Side-chain replacements in a minibinder for an SprT-like protein

The target is an SprT-like domain-containing protein from Lactobacillales: MNNKEKIARYQKLIEETPVKIQATNHWLTNLVCEISVAFFNKTFRHRASYNNRLKTTGGRYRLDNHHLEFNWLVLERLSATIFVQVILHELCHYHLHLMGKGYRHRDQDFKRLLKQTGGLRYVPNLRRDEEYPYLYQCLACEQKIHRFKKIDTKKYRCRCRGQLSLIDNRLK

The starting binder has 68 residues: QPPTEDEVEDALEDFLEAEDAEAGEEEDKDDSPSGKALAFLLNLLAASPELARRFAQNPNVFNLTYVQ

The site is rich in lysine and arginine. The binder's acidic first helix meets target Arg106, Lys111, Arg121 and the Leu54–Thr57 loop. Its second helix rests on target Tyr156, and its short strand pairs with the target backbone around Arg157. All structures and outcomes here are model predictions, not experimental results.

Each variant is compared with the template, the best design so far. Residues numbered above 68 are the target's; the rest are the binder's unless stated otherwise.

1. What does glutamate do in place of Asp30, a loop residue salt-bridged to Lys155? It is predicted to be harmless, and the template stays. The longer acid keeps the bridge, so either length seems to serve.

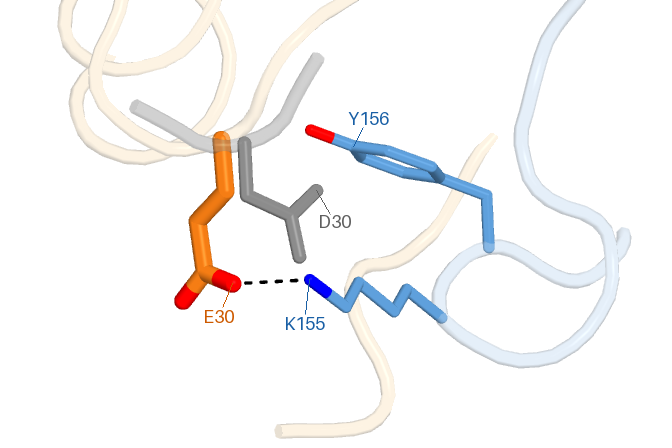
Glutamate in place of Asp30 near target Lys155 and Tyr156, with the old side chain gray, the new orange and target residues blue. Dashes in these pictures mark polar contacts in a single prediction; the description keeps to bonds found in a majority of the models.

2. What about tyrosine in place of Asp20 and tryptophan in place of Asp28? Asp20 hydrogen-bonds to the target's Lys55–Thr57 loop, while Asp28 pairs with Arg147 and Lys149. Predicted affinity falls. The variant cannot be placed reliably; losing those polar contacts is a plausible cause, though either replacement could be responsible.

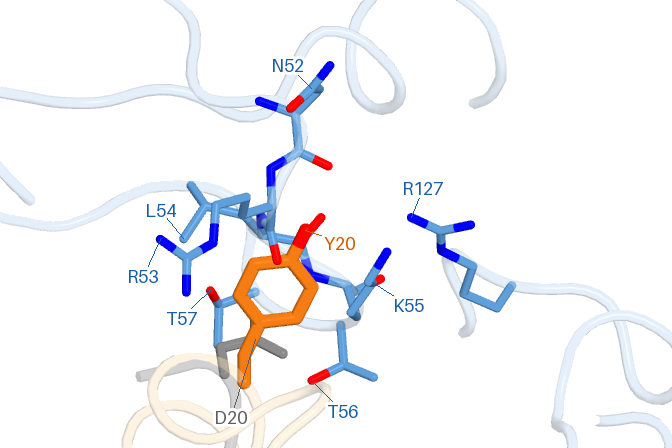
Tyrosine in place of Asp20, overlaid on the template's pose, near target Lys55, Thr56 and Thr57.

3. How does the binder fare with arginine in place of Leu16 and isoleucine in place of Gly35? These helix residues graze the target, Leu16 at its Thr56 and Thr57, Gly35 at Tyr156. The variant is inferior by the score. Arg16 hydrogen-bonds to the Val123 backbone and Ile35 meets Tyr156, but Asp28 loses its backbone bond to Lys150. Extra positive charge may suit this basic site poorly.

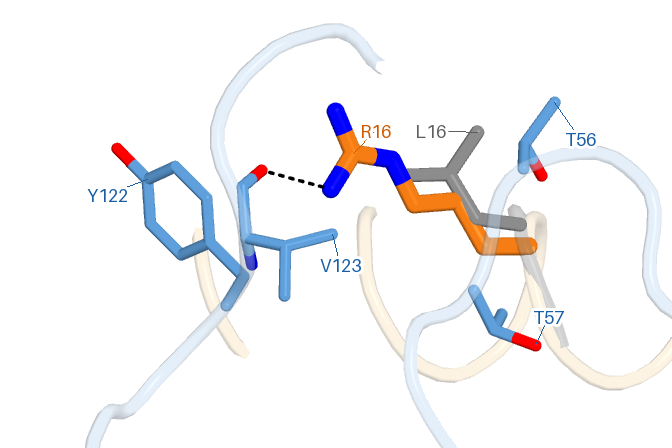
Arginine in place of Leu16, near target Thr56, Thr57, Tyr122 and Val123.

4. What follows from proline in place of Phe62, a loop residue with no lasting target contact? Predicted affinity rises, and this becomes the template. Pro62 only brushes Arg147, while Ala52 and Ala56 gain contact with Arg159 and salt bridges from Glu9 and Asp28 lapse. Proline may stiffen the loop leading into the strand.

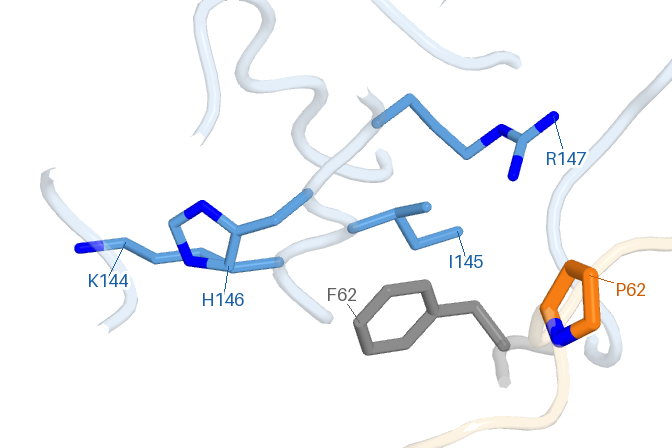
Proline in place of Phe62, near target Lys144 through Arg147.

5. Does glutamine in place of Leu16, which lightly touches target Thr56 and Thr57, matter? Predicted affinity holds level, and leucine stays. Glutamine also just skims the target, perhaps explaining the indifference.

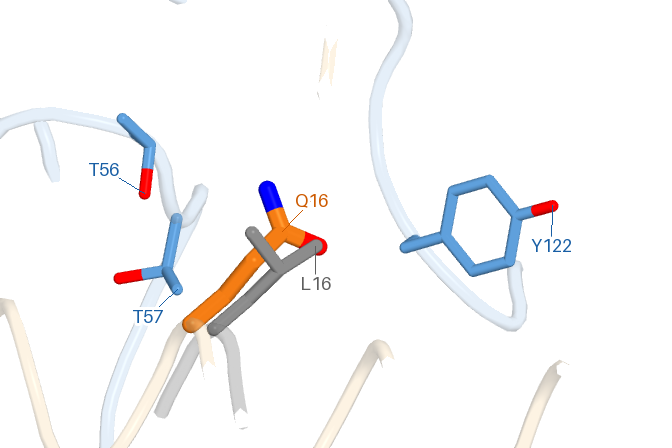
Glutamine in place of Leu16, near target Thr56, Thr57 and Tyr122.

6. What happens with tyrosine in place of Asp10 and aspartate in place of Val61? Asp10 bridges from the first helix to Lys111 and Arg121; loop residue Val61 has no steady partner. The pair is predicted to be very harmful. No reliable pose emerges. Removing Asp10's charge is a likely cause, but Asp61 may contribute.

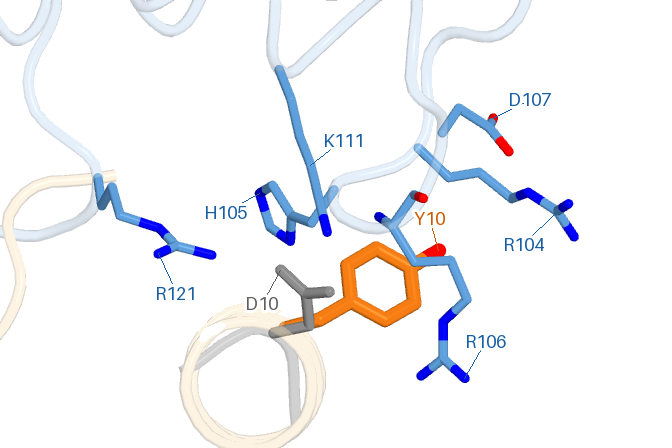
Tyrosine in place of Asp10, overlaid on the template's pose, near target Arg106, Lys111 and Arg121.

7. And proline in place of Asp6, with alanine in place of Leu45? Asp6 also bridges to Lys111 and Arg121, while Leu45 makes no consistent target contact. Predicted affinity falls sharply. Pro6 lies against Arg106, Ala45 grazes Arg159, and Glu9, Asp10 and Glu13 each lose contacts with Arg121. Proline may unsettle the acidic helix, and alanine may weaken the binder's own packing.

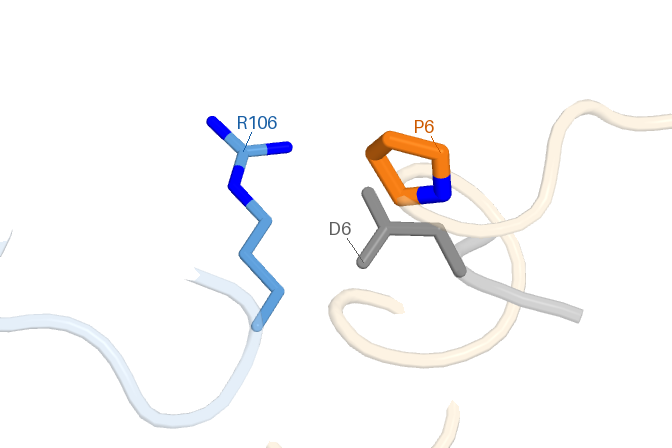
Proline in place of Asp6 near target Arg106, with the old binder overlaid on the new pose.

8. What comes of glutamine in place of Asp30 and arginine in place of Leu38? Asp30 pairs with Lys155, and Leu38, in the second helix, rests on Tyr156. By the score, the variant is inferior. Both interactions disappear and Arg38 sits near Arg147, so lost contacts and charge repulsion could each contribute.

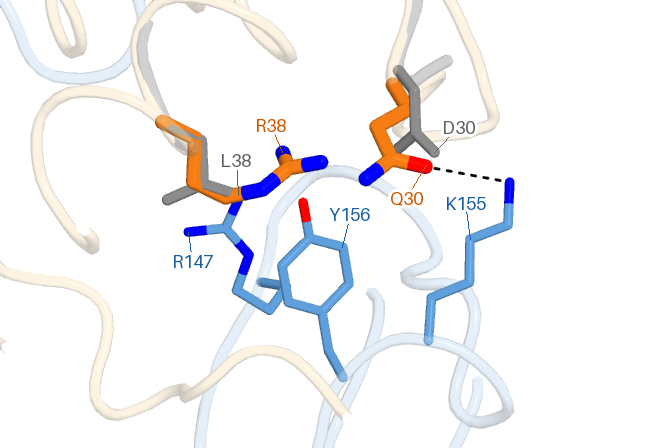
Glutamine in place of Asp30 and arginine in place of Leu38, near target Arg147, Lys155 and Tyr156.

9. How do isoleucine in place of Glu13 and methionine in place of Tyr66 perform? Glu13 lies against His105, Arg121 and Tyr122, salt-bridging the arginine; Tyr66, in the strand, covers Lys155 and Tyr156. Together they are predicted to be helpful, and both enter the template. Ile13 keeps the same neighbors, Glu9 picks up a bridge to Arg121, and Met66 rests on Tyr156. Nonpolar packing may suffice at position 13, though neither replacement is tested alone.

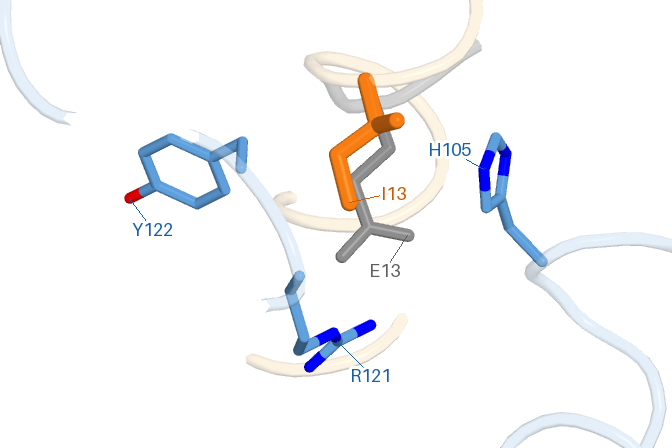
Isoleucine in place of Glu13, near target His105, Arg121 and Tyr122.

10. What of leucine in place of Asp28 and tyrosine in place of Thr65? Asp28 now only skims the target around Lys150, while Thr65 pairs backbones with Arg157 and touches Arg159 and Arg161. This variant is superior by the score and becomes the template. Leu28 nestles against Lys149 and Tyr156 and bonds to the Lys150 backbone; Tyr65 preserves the strand pairing. A better-seated loop may explain the gain.

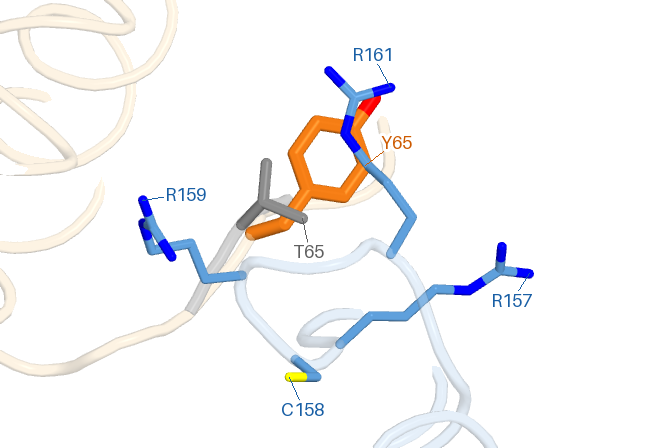
Tyrosine in place of Thr65, near target Arg157, Arg159 and Arg161.

11. What if arginine goes in place of Phe40, which has no steady target contact, and threonine in place of Tyr65, which lies along Arg157 and Arg161? Predicted affinity barely moves, so the template stands. Arg40 approaches the like-charged Arg106, and Thr65 keeps the backbone bond. This hints that tyrosine is dispensable, though the second replacement clouds the comparison.

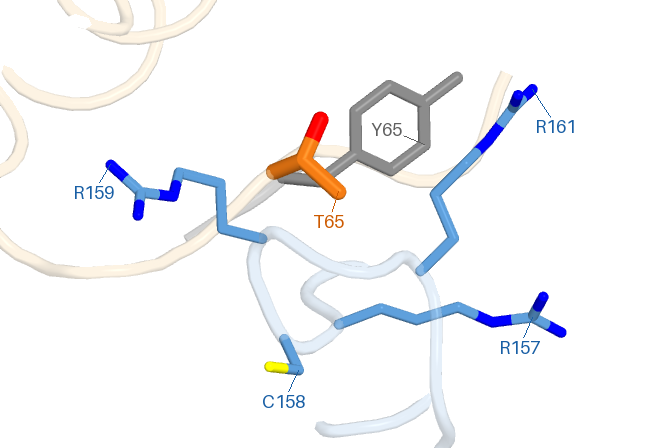
Threonine in place of Tyr65, near target Arg157, Arg159 and Arg161.

12. How about leucine in place of Ala52, which grazes Arg159 from the third helix, and phenylalanine in place of Met66, which touches Lys155 and Tyr156? The pair is predicted to be harmless but is not kept. Leu52 presses on Arg159, and Phe66 retains methionine's partners. Position 66 apparently accepts different bulky side chains.

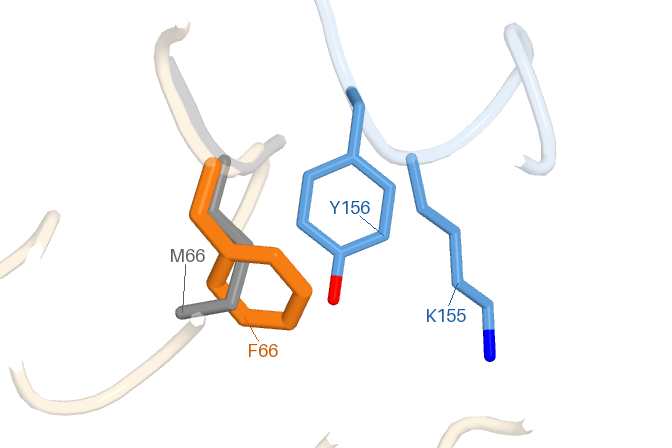
Phenylalanine in place of Met66, near target Lys155 and Tyr156.

13. What changes with glutamine in place of Ala21, a first-helix residue just reaching target Arg60? The variant is about level by the score, and alanine stays. Gln21 leans on that arginine, but Glu26 loses its hydrogen bond to Tyr134, possibly offsetting any benefit.

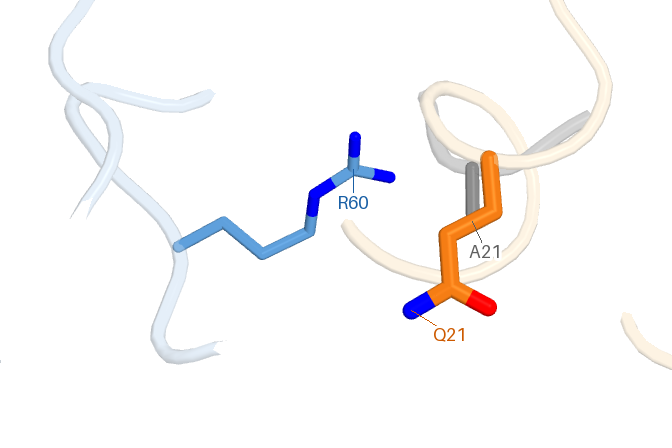
Glutamine in place of Ala21, near target Arg60.

14. Where do glutamate in place of Asn60 and valine in place of Leu64 lead? The binder's Asn60 skims Val123 through Asn125, while Leu64 sits on Ile145 and Ile151. Predicted affinity falls. Glu60 reaches Tyr122 and the Asn125 backbone, but Pro59 leaves Asn125, and Val64 contacts Tyr156 instead of the isoleucines. Valine may be too short for that hydrophobic patch.

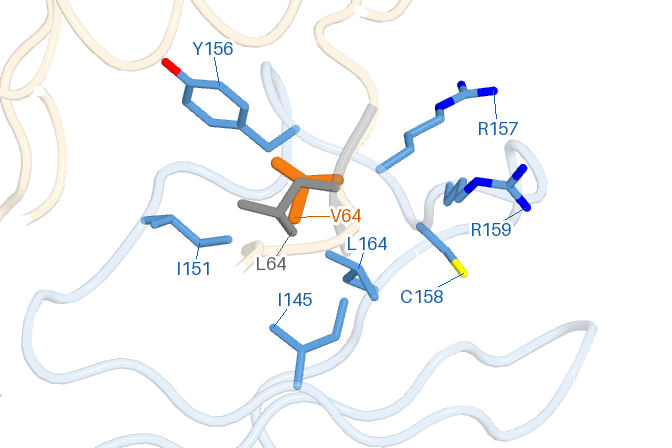
Valine in place of Leu64, near target Ile145, Ile151 and Tyr156.

15. What results from aspartate in place of Leu28, which touches Lys149 and Tyr156, and isoleucine in place of Tyr65, beside Arg157 and Arg161? The combination is predicted to be harmful. Ile65 keeps tyrosine's contacts, whereas Asp28 scarcely reaches Lys150. With variants 10 and 11, this points toward leucine's packing as useful, without isolating it.

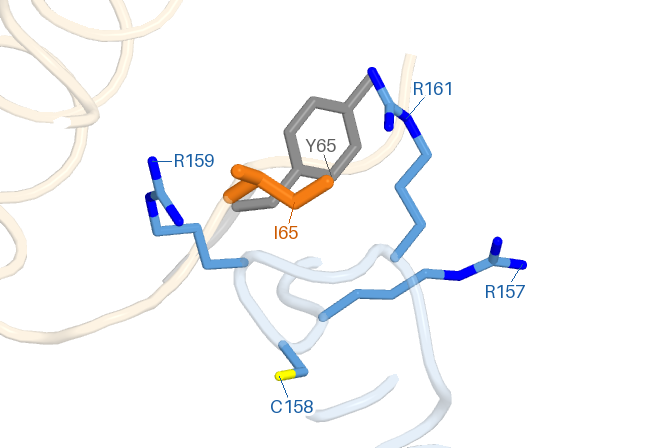
Isoleucine in place of Tyr65, near target Arg157, Arg159 and Arg161.

16. How do phenylalanine in place of Glu27 and aspartate in place of Leu38 fare? Glu27 brushes Lys149 and Lys150 from a loop; Leu38 rests on Tyr156. The result is inferior by the score. Phe27 lies against Lys150, and Asp38 trades Tyr156 for a salt bridge to Arg147. Both charges tried at position 38 accompany a setback, suggesting that nonpolar contact matters, though Phe27 may share the blame.

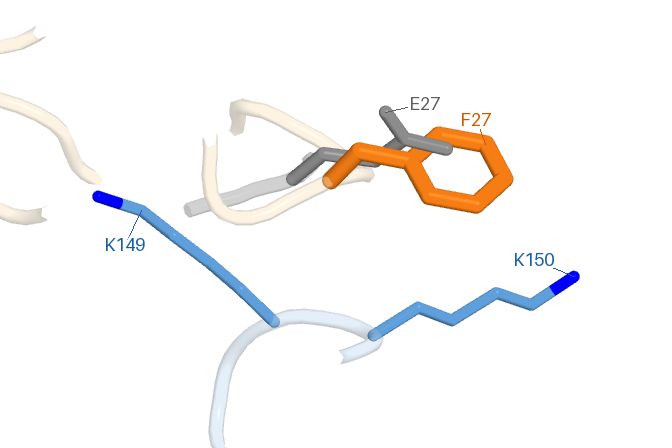
Phenylalanine in place of Glu27, near target Lys149 and Lys150.

17. What does tyrosine do in place of Glu27, with its light touch on Lys149 and Lys150? Predicted affinity falls steeply. There is no dependable pose, and glutamate's sparse contacts do not explain so large an effect.

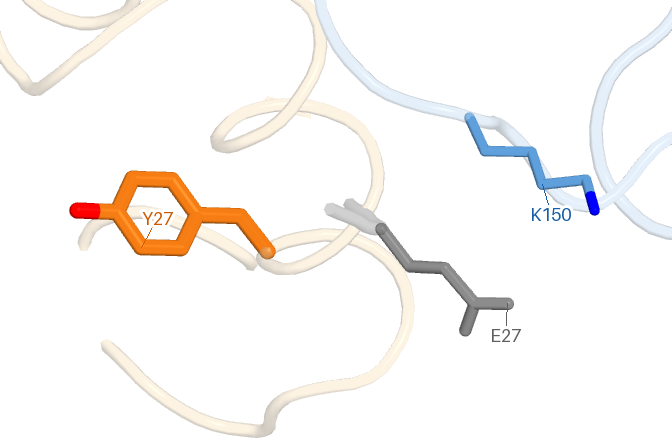
Tyrosine in place of Glu27, overlaid on the template's pose, near target Lys150.

The best design is variant 10, far superior to the start by the score and with a confidently modelled interface. It carries Ile13, Leu28, Pro62, Tyr65 and Met66: QPPTEDEVEDALIDFLEAEDAEAGEEELKDDSPSGKALAFLLNLLAASPELARRFAQNPNVPNLYMVQ

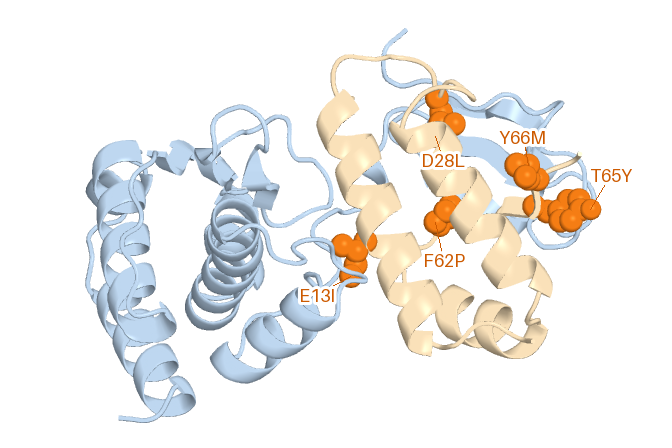
The final complex, with the target pale blue, the binder pale orange and side chains that differ from the start as orange spheres.

The predictions favor a binder that combines acids with well-placed nonpolar side chains. On the first helix, that means Asp6, Glu9 and Asp10 around target Arg121 and Lys111, and Asp20 hydrogen-bonding to the target's Lys55–Thr57 loop. For packing, they favor isoleucine at 13, leucines at 28 and 38 against Tyr156, and leucine at 64 reaching Ile145 and Ile151. Most of these preferences are inferred from contacts and paired replacements; only proline at 62 is predicted to help on its own. Position 65, which pairs through its backbone, appears tolerant, as does 66 among bulky side chains.

The predictions argue against removing the acids at 6, 10 and 20, charging position 38, shortening Leu64 or putting an aromatic ring at 27. Even on this basic surface, a new salt bridge does not guarantee higher predicted affinity.